# Editing a minibinder against a bacterial polyphosphate kinase-2-related protein

The starting design is a helical minibinder of 94 residues that rests its third and fourth helices on the target, a bacterial polyphosphate kinase-2-related domain-containing protein.

Target: MDSMTSHPNRVHGAQHELKNLDLSRTMTAERYKKELKQLQKSLMKSALKMYRKKASVVLVFEGKDAAGKGGAIRRLTSPMPPVLYRVIPVAAPEPFEKKRHYLWRFWRQMPPPGRLAIFDRSWYGRVLVERVEGFATEEEWSRAYDEINSMELSLHRAGTHIAKFWLQIDQKEQANRFEARALSPLKQWKFTQEDVRNRDKWPQYEQAVSDMLGFTDTDYAPWHLIEANDKRFARIKVLRTVQSLFDKL

Starting design: SERRRKALAEYEAARRAFRKFLKEIDDFSEEKKEELFREAERILERALETDSSEEVFFAFLRFMERYLTDDQIVDVLSLVKDELREILRRRRRS

The predicted pose of the binder on its target:
Amino acid sequence: MDSMTSHPNRVHGAQHELKNLDLSRTMTAERYKKELKQLQKSLMKSALKMYRKKASVVLVFEGKDAAGKGGAIRRLTSPMPPVLYRVIPVAAPEPFEKKRHYLWRFWRQMPPPGRLAIFDRSWYGRVLVERVEGFATEEEWSRAYDEINSMELSLHRAGTHIAKFWLQIDQKEQANRFEARALSPLKQWKFTQEDVRNRDKWPQYEQAVSDMLGFTDTDYAPWHLIEANDKRFARIKVLRTVQSLFDKL
Amino acid sequence: SERRRKALAEYEAARRAFRKFLKEIDDFSEEKKEELFREAERILERALETDSSEEVFFAFLRFMERYLTDDQIVDVLSLVKDELREILRRRRRS
Repeated sequence: MDSMTSHPNRVHGAQHELKNLDLSRTMTAERYKKELKQLQKSLMKSALKMYRKKASVVLVFEGKDAAGKGGAIRRLTSPMPPVLYRVIPVAAPEPFEKKRHYLWRFWRQMPPPGRLAIFDRSWYGRVLVERVEGFATEEEWSRAYDEINSMELSLHRAGTHIAKFWLQIDQKEQANRFEARALSPLKQWKFTQEDVRNRDKWPQYEQAVSDMLGFTDTDYAPWHLIEANDKRFARIKVLRTVQSLFDKL
Repeated sequence: SERRRKALAEYEAARRAFRKFLKEIDDFSEEKKEELFREAERILERALETDSSEEVFFAFLRFMERYLTDDQIVDVLSLVKDELREILRRRRRS
């Protein structure tokens, strides 16, 4: 089972890279506008290439709460014909989903040939919120790293192209974004238990993320770390990374 | 139905986008442009009968692949996006 041991060296993988992220990276509004336009045009052409080649592409978006996953996804999908992609928002499992293996509901969402599936949150919830908040037992989440690697390897061997994104912000920036939500009447519905648990359990979430990156950063489904204190920089880095994936189809 | 409304929006967006595109290029004579537009309309109308916005999109894409370069197809699809946004914006006001 070489896939179950495919991540033996954690020194140079995504886990190590996370410690060295420079969250001060920014992009001017002028450069952002120019690069976004160029990338979005290129991504439309690449979506057509994906369709013609019947390639299946899966993108996973995870990140700190309030890190800007939605904004990045919107900029990625806006140039694409809507029929070529699906954005799959992942919430807590429904009771009928809880009665099944936790990966079952995600297998059902995998794209057909020539299509793109974008997971806004994912099966990584098992080793993130479910681990930290105790919704999964230690036995359940500790075995999940191998289970996830096996699922991703199975998809890869069948021709699915997988890229995973972790959007990182520091605690100060997250707190600022939560405060902005709380002060906006139109955005107060987003102010939830996220703010409380992220302030109270930051170290536990940091450890969970570190373990996730260390155990699931594989050659066939790599993690891409995104400096997201500046939304413009984060969006462009996401789009460049997706374009690079499409260039290899 | 909602399926029909989505298919009609795709049809209208594609038709308007293609008309705008043809006005801006010199690749074809005016007679050929009229012929292409009528053919596109027939293809889009046939696809609309399925009440499937996917069928409308792919029928139009297959049509364009016969006559247009990839750069031109991207230009038309960008116009389709703009037209679709405008159509949906007007529907939210009503």

From helix 3, the binder's Phe57, Phe58 and Leu61 cover the target's Leu48, Tyr51, Pro81, Val83 and Leu84. From helix 4, Val74 and Leu77 lie across the target's Met44, Lys45 and Leu48. The binder's Glu54, Glu65, Asp70 and Asp71 form salt bridges with the target's Arg115, Arg52 and Lys45.

All structures here are computed, and each effect reflects a prediction model's scoring of the interface, not a measurement. Every mutant is made from, and compared with, the best binder so far, called the template.

## p.Phe57Leu

What does p.Phe57Leu do in helix 3?

Result: The mutant ranks worse and is set aside. Phenylalanine touches the target's Pro81 and Val83, whereas leucine reaches only Val83. The larger ring probably spans this patch better.

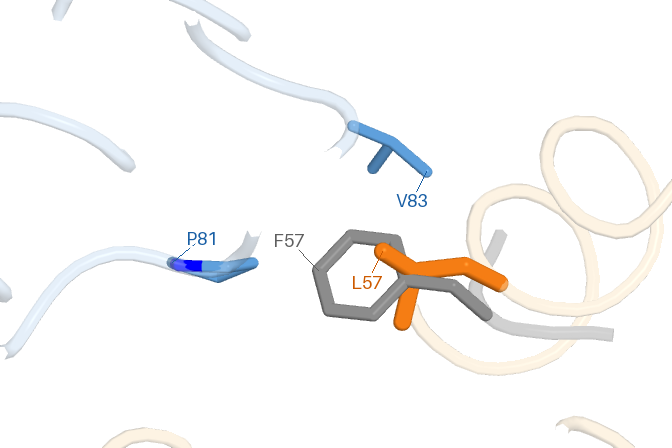
The p.Phe57Leu edit near target Pro81 and Val83, with the old side chain gray, the new one orange and target residues blue. In every panel, a dashed line is a polar contact in that particular model; the text follows the consensus of the predictions, so the two can differ.

## p.Phe58Glu + p.Leu77Tyr

How does p.Phe58Glu + p.Leu77Tyr, spanning helices 3 and 4, fare?

Result: The modelled interface improves, and this mutant becomes the template. Phe58 lies against the target's Tyr51, Val83, Leu84 and Arg115; glutamate instead hydrogen-bonds to Tyr51, while the binder's Phe57 picks up Tyr51 and Leu84. Tyr77 keeps the target's Met44 and trades Leu48 for Pro81, a natural partner for an aromatic ring. This comparison cannot divide the credit between the edits.

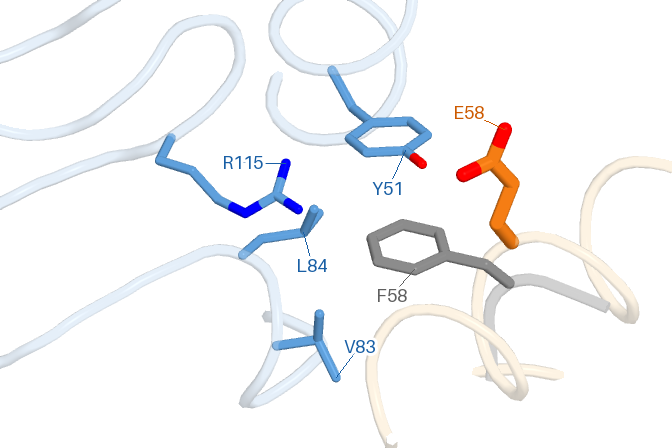
The p.Phe58Glu edit with target Tyr51, Val83, Leu84 and Arg115.

## p.Glu10Tyr

What follows from p.Glu10Tyr in helix 1?

Result: It is inferior by the score and is dropped. Neither side chain makes lasting contact with the target. The binder's Tyr77 gains the target's Leu48, but the contacts do not explain the decline.

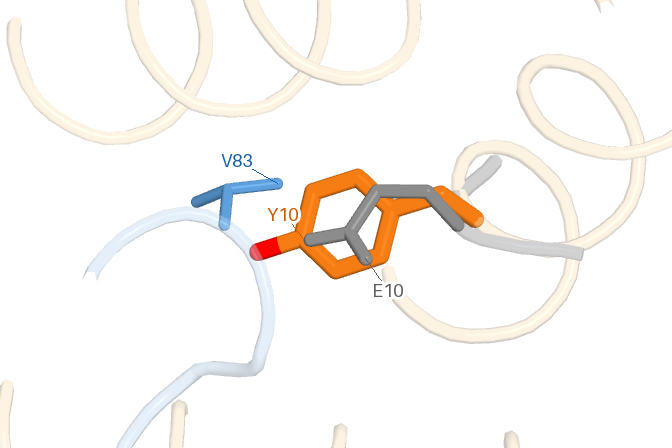
The p.Glu10Tyr edit with target Val83.

## p.Glu10Ala + p.Glu58Gln

What happens with p.Glu10Ala + p.Glu58Gln, in helices 1 and 3?

Result: The mutant ranks far worse, with no reliable placement on the target. In the template, Glu58 hydrogen-bonds to the target's Tyr51, and Glu10 has no steady partner. Neutral glutamine may accept that bond less well, but either edit could be responsible.

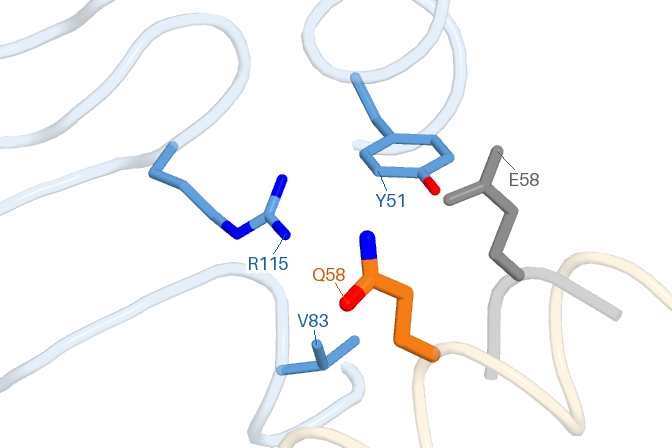
The p.Glu58Gln edit with target Tyr51, Val83 and Arg115.

## p.Leu61Lys

How does helix 3 respond to p.Leu61Lys?

Result: The edit is predicted to be severely damaging, and the binding pose becomes uncertain. Leucine sits against the target's Leu48 and Tyr51, where burying a charge would probably be costly.

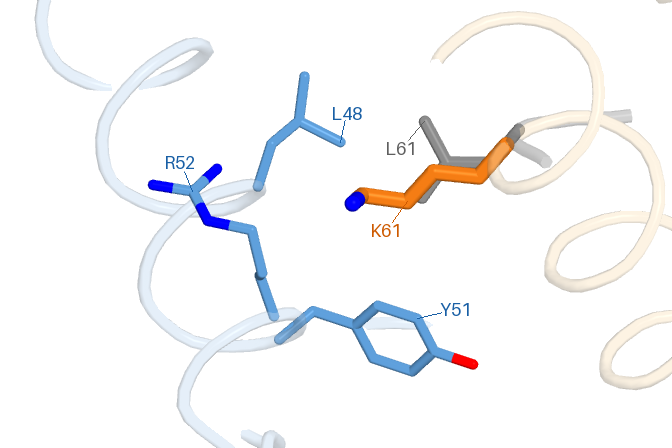
The p.Leu61Lys edit with target Leu48, Tyr51 and Arg52.

## p.Glu65Met

What is the effect of p.Glu65Met in helix 3?

Result: This mutant is expected to be a stronger binder and becomes the template. Glutamate's salt bridge to the target's Arg52 gives way to methionine lying along Leu48, Tyr51 and Arg52. Flexible nonpolar packing may be worth more here than the ion pair.

The pose also shifts. The binder's Glu58 now pairs with the target's Arg115, and its Arg62 hydrogen-bonds to Tyr51, although its Phe57 and Leu61 give up some packing.

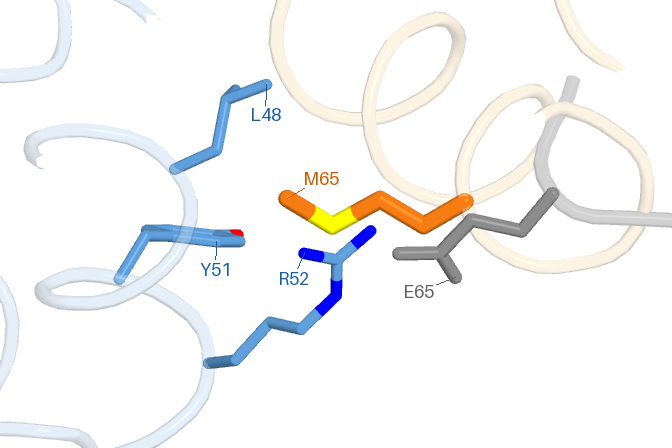
The p.Glu65Met edit with target Leu48, Tyr51 and Arg52.

## p.Asp70Trp

How does p.Asp70Trp in helix 4 compare?

Result: It ranks far worse and is discarded. Aspartate touches the target's Leu48 and forms a salt bridge with Arg52. Tryptophan contacts Leu48, Lys49 and Arg52 but cannot pair charges, and in the altered pose the binder's Arg62 loses its hydrogen bond to the target's Tyr51. Both bulk and lost charge may contribute.

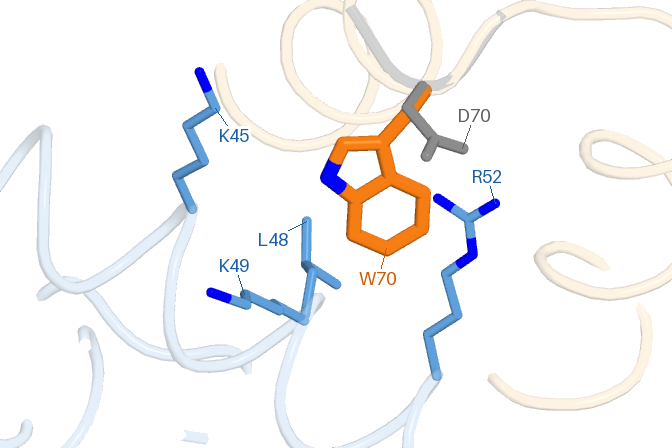
The p.Asp70Trp edit with target Lys45, Leu48, Lys49 and Arg52, the old binder overlaid on the new pose.

## p.Ile73Leu

What comes of p.Ile73Leu in helix 4?

Result: The edit is predicted to be advantageous and joins the template. Both isomers touch the target's Leu48, but leucine branches farther from the backbone and may seat the helix better. The binder's Asp71 and Val74 now reach the target's Lys41, and its Leu61 meets Leu84. Some packing is lost, including binder Phe57 on target Pro81 and binder Met65 on target Leu48.

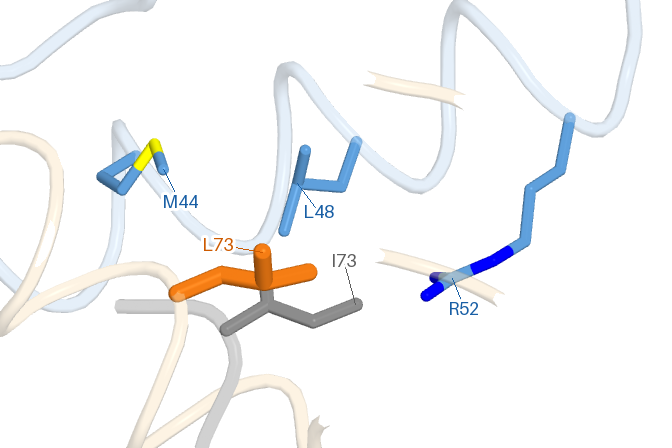
The p.Ile73Leu edit with target Met44, Leu48 and Arg52.

## p.Met65Arg

What does p.Met65Arg do in helix 3?

Result: The modelled interface deteriorates sharply. Methionine rests on the target's Tyr51 and Arg52; arginine keeps only Arg52, bringing like charges together. Repulsion plausibly drives the accompanying change of pose, in which the binder's Glu58 separates from the target's Arg115.

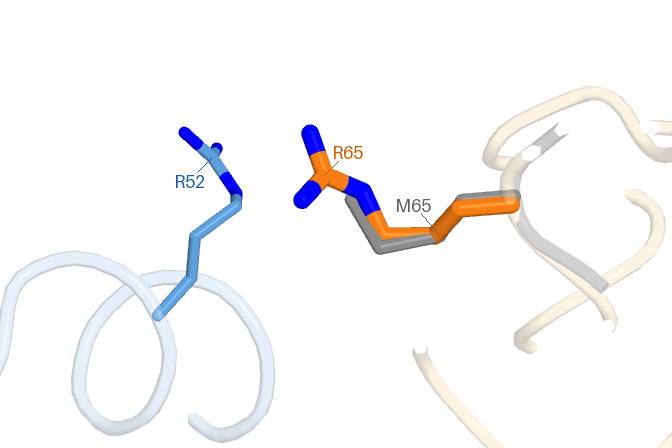
The p.Met65Arg edit with target Arg52, the old binder overlaid on the new pose.

## p.Tyr77Met

How does p.Tyr77Met in helix 4 fare?

Result: A much weaker binder is expected. Tyrosine covers the target's Met44, Pro81 and Pro82, while methionine misses Pro82. The binder moves, and its Glu58 loses the salt bridge to the target's Arg115. A flexible chain seems a poor substitute for a flat ring against prolines.

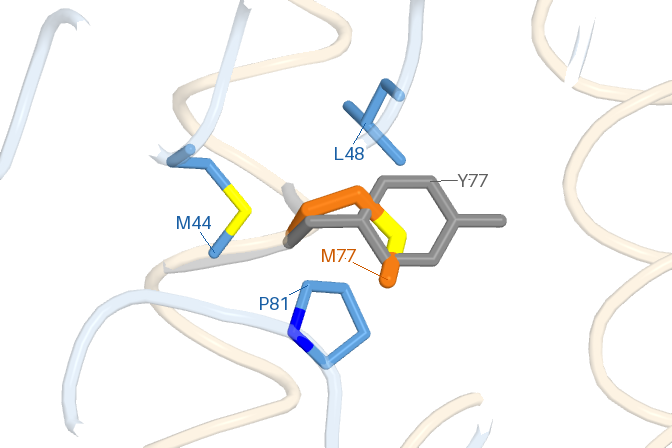
The p.Tyr77Met edit with target Met44, Leu48 and Pro81, the old binder overlaid on the new pose.

## p.Glu58Gln + p.Leu73Ala

What happens with p.Glu58Gln + p.Leu73Ala, in helices 3 and 4?

Result: The pair is far inferior by the score. Gln58 touches the target's Val83 but lacks glutamate's hydrogen bond to Tyr51 and salt bridge to Arg115. Ala73 only grazes the target's Leu48, which leucine packs against. Either loss could matter, and they cannot be separated here.

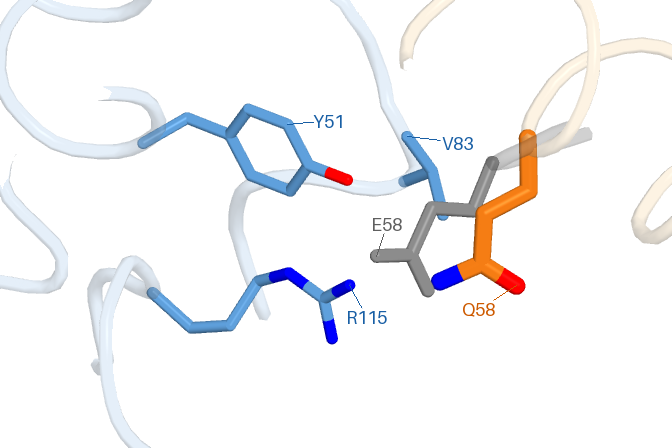
The p.Glu58Gln edit with target Tyr51, Val83 and Arg115.

## p.Phe57Asn + p.Leu61Asn

How does helix 3 respond to p.Phe57Asn + p.Leu61Asn?

Result: This mutant ranks far worse and has no dependable docked position. In the template, Phe57 just brushes the target's Val83, and Leu61 contacts Leu84. Polar amides probably suit this greasy patch poorly, though neither edit can be singled out.

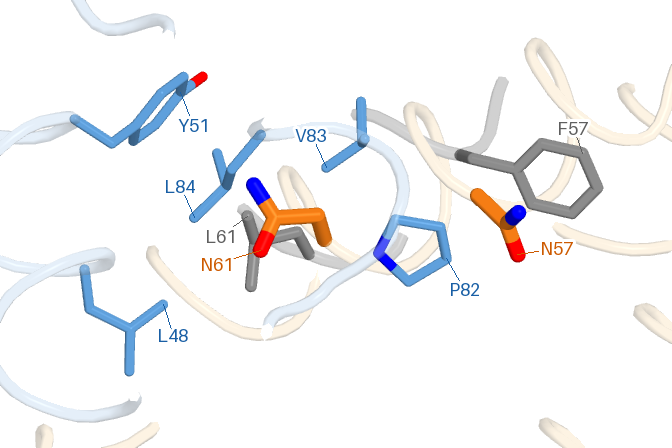
The p.Phe57Asn + p.Leu61Asn edits with target Leu48, Tyr51, Pro82, Val83 and Leu84.

## p.Tyr77Leu

What follows from p.Tyr77Leu, which restores the starting residue in helix 4?

Result: The reversion is predicted to be highly damaging. Leucine keeps the target's Met44 and returns to Leu48, leaving Pro81 and Pro82. This isolates the value of tyrosine in the current template and suggests that hydrophobicity alone is not enough.

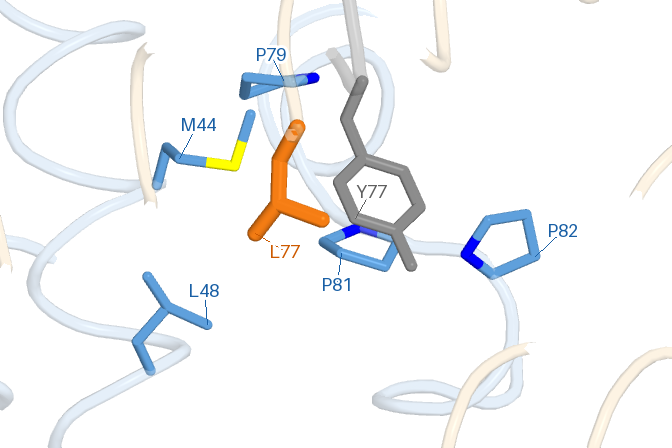
The p.Tyr77Leu edit with target Met44, Leu48, Pro79, Pro81 and Pro82.

## p.Leu61Val

What is the effect of p.Leu61Val in helix 3?

Result: The mutant is expected to be a far weaker binder. Leucine reaches the target's Leu84, but valine finds no consistent partner, and the binder's Asp71 loses its salt bridge to the target's Lys41. Together with the lysine mutant, this suggests the position needs both length and nonpolar character.

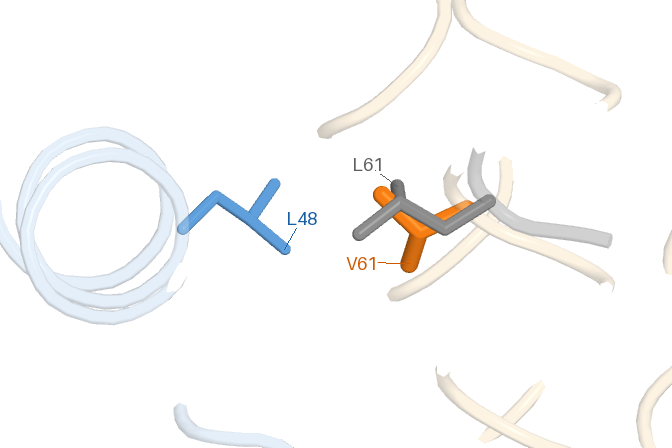
The p.Leu61Val edit with target Leu48, the old binder overlaid on the new pose.

## p.Tyr77Glu

How does p.Tyr77Glu in helix 4 compare?

Result: It ranks much worse. Glutamate retains the target's Met44 but loses Pro81 and Pro82, and its charge finds no partner. As with methionine and leucine, the missing ring is a likely cause.

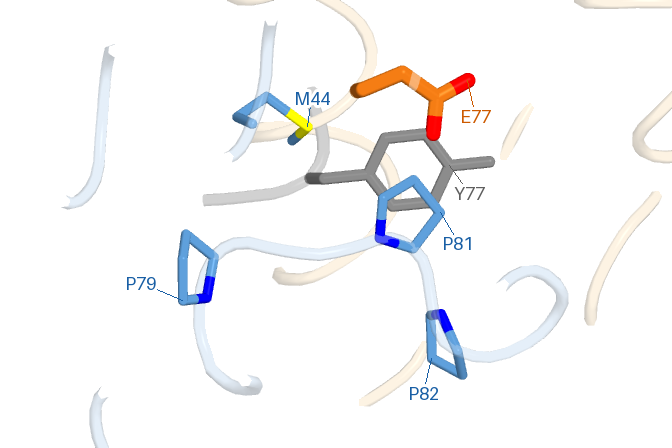
The p.Tyr77Glu edit with target Met44, Pro79, Pro81 and Pro82.

## p.Asp71Glu + p.Leu73Gly

What comes of p.Asp71Glu + p.Leu73Gly in helix 4?

Result: The modelled interface deteriorates greatly, and no trustworthy pose emerges. In the template, Asp71 pairs with the target's Lys41 and Lys45, and Leu73 touches Leu48. Glutamate keeps the charge on a longer chain, while glycine removes a side chain and tends to loosen helices. The individual effects remain unresolved.

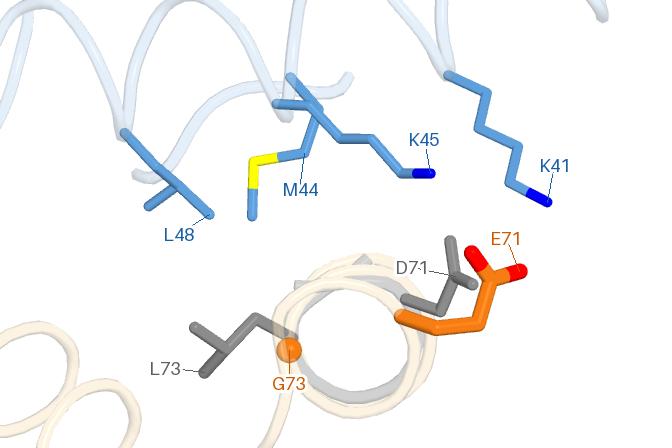
The p.Asp71Glu + p.Leu73Gly edits with target Lys41, Met44, Lys45 and Leu48, the mutant overlaid on the earlier pose.

## p.Glu58Lys

What does p.Glu58Lys do in helix 3?

Result: The mutant is markedly inferior by the score. Lysine still lies against the target's Tyr51, but the hydrogen bond to it and the salt bridge to Arg115 disappear. A preference for negative charge here would fit this result and both glutamine-containing mutants.

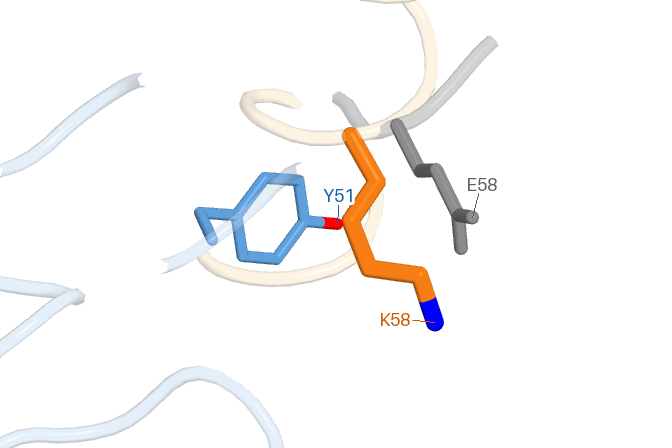
The p.Glu58Lys edit with target Tyr51, the old binder overlaid on the new pose.

## The resulting design

The best design carries p.Phe58Glu + p.Glu65Met + p.Ile73Leu + p.Leu77Tyr. It ranks far better than the start, and its interface is predicted with confidence.

Final design: SERRRKALAEYEAARRAFRKFLKEIDDFSEEKKEELFREAERILERALETDSSEEVFEAFLRFMMRYLTDDQLVDVYSLVKDELREILRRRRRS

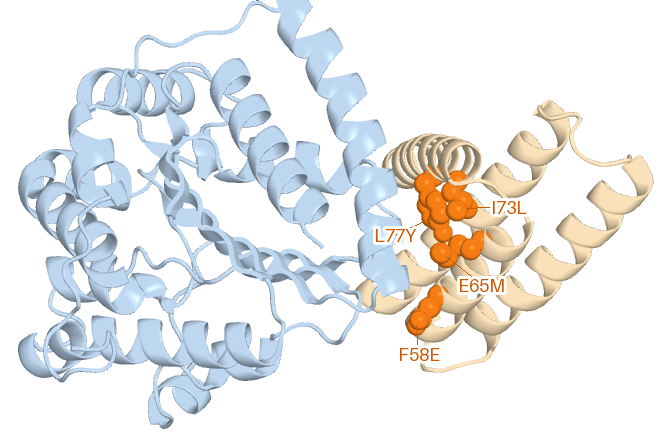
The whole final complex, with the target pale blue, the binder pale orange and side chains that differ from the start as orange spheres.

## What this target wants

The predictions favor a nonpolar core on the target's Met44, Leu48, Pro81, Pro82 and Leu84. On the binder, that means tyrosine at 77 for the prolines, leucine at 61 for Leu84 and leucine at 73 for Leu48. Methionine is preferred at 65, along the target's Tyr51 and Arg52, and phenylalanine outranks leucine at 57 in the starting design.

Around this core, they favor acids facing the target's basic residues: binder Glu58 toward Arg115 and the Tyr51 hydroxyl, Asp70 toward Arg52, and Asp71 toward Lys41 and Lys45, though Asp71 is never edited alone. The binder's Arg62, Val74 and Lys81 also make contact but are untested.

The predictions disfavor positive charge at binder positions 58, 61 and 65, a shorter side chain at 61, tryptophan at 70 and loss of the ring at 77. Small residues at 73 also look unpromising, although they appear only alongside other edits.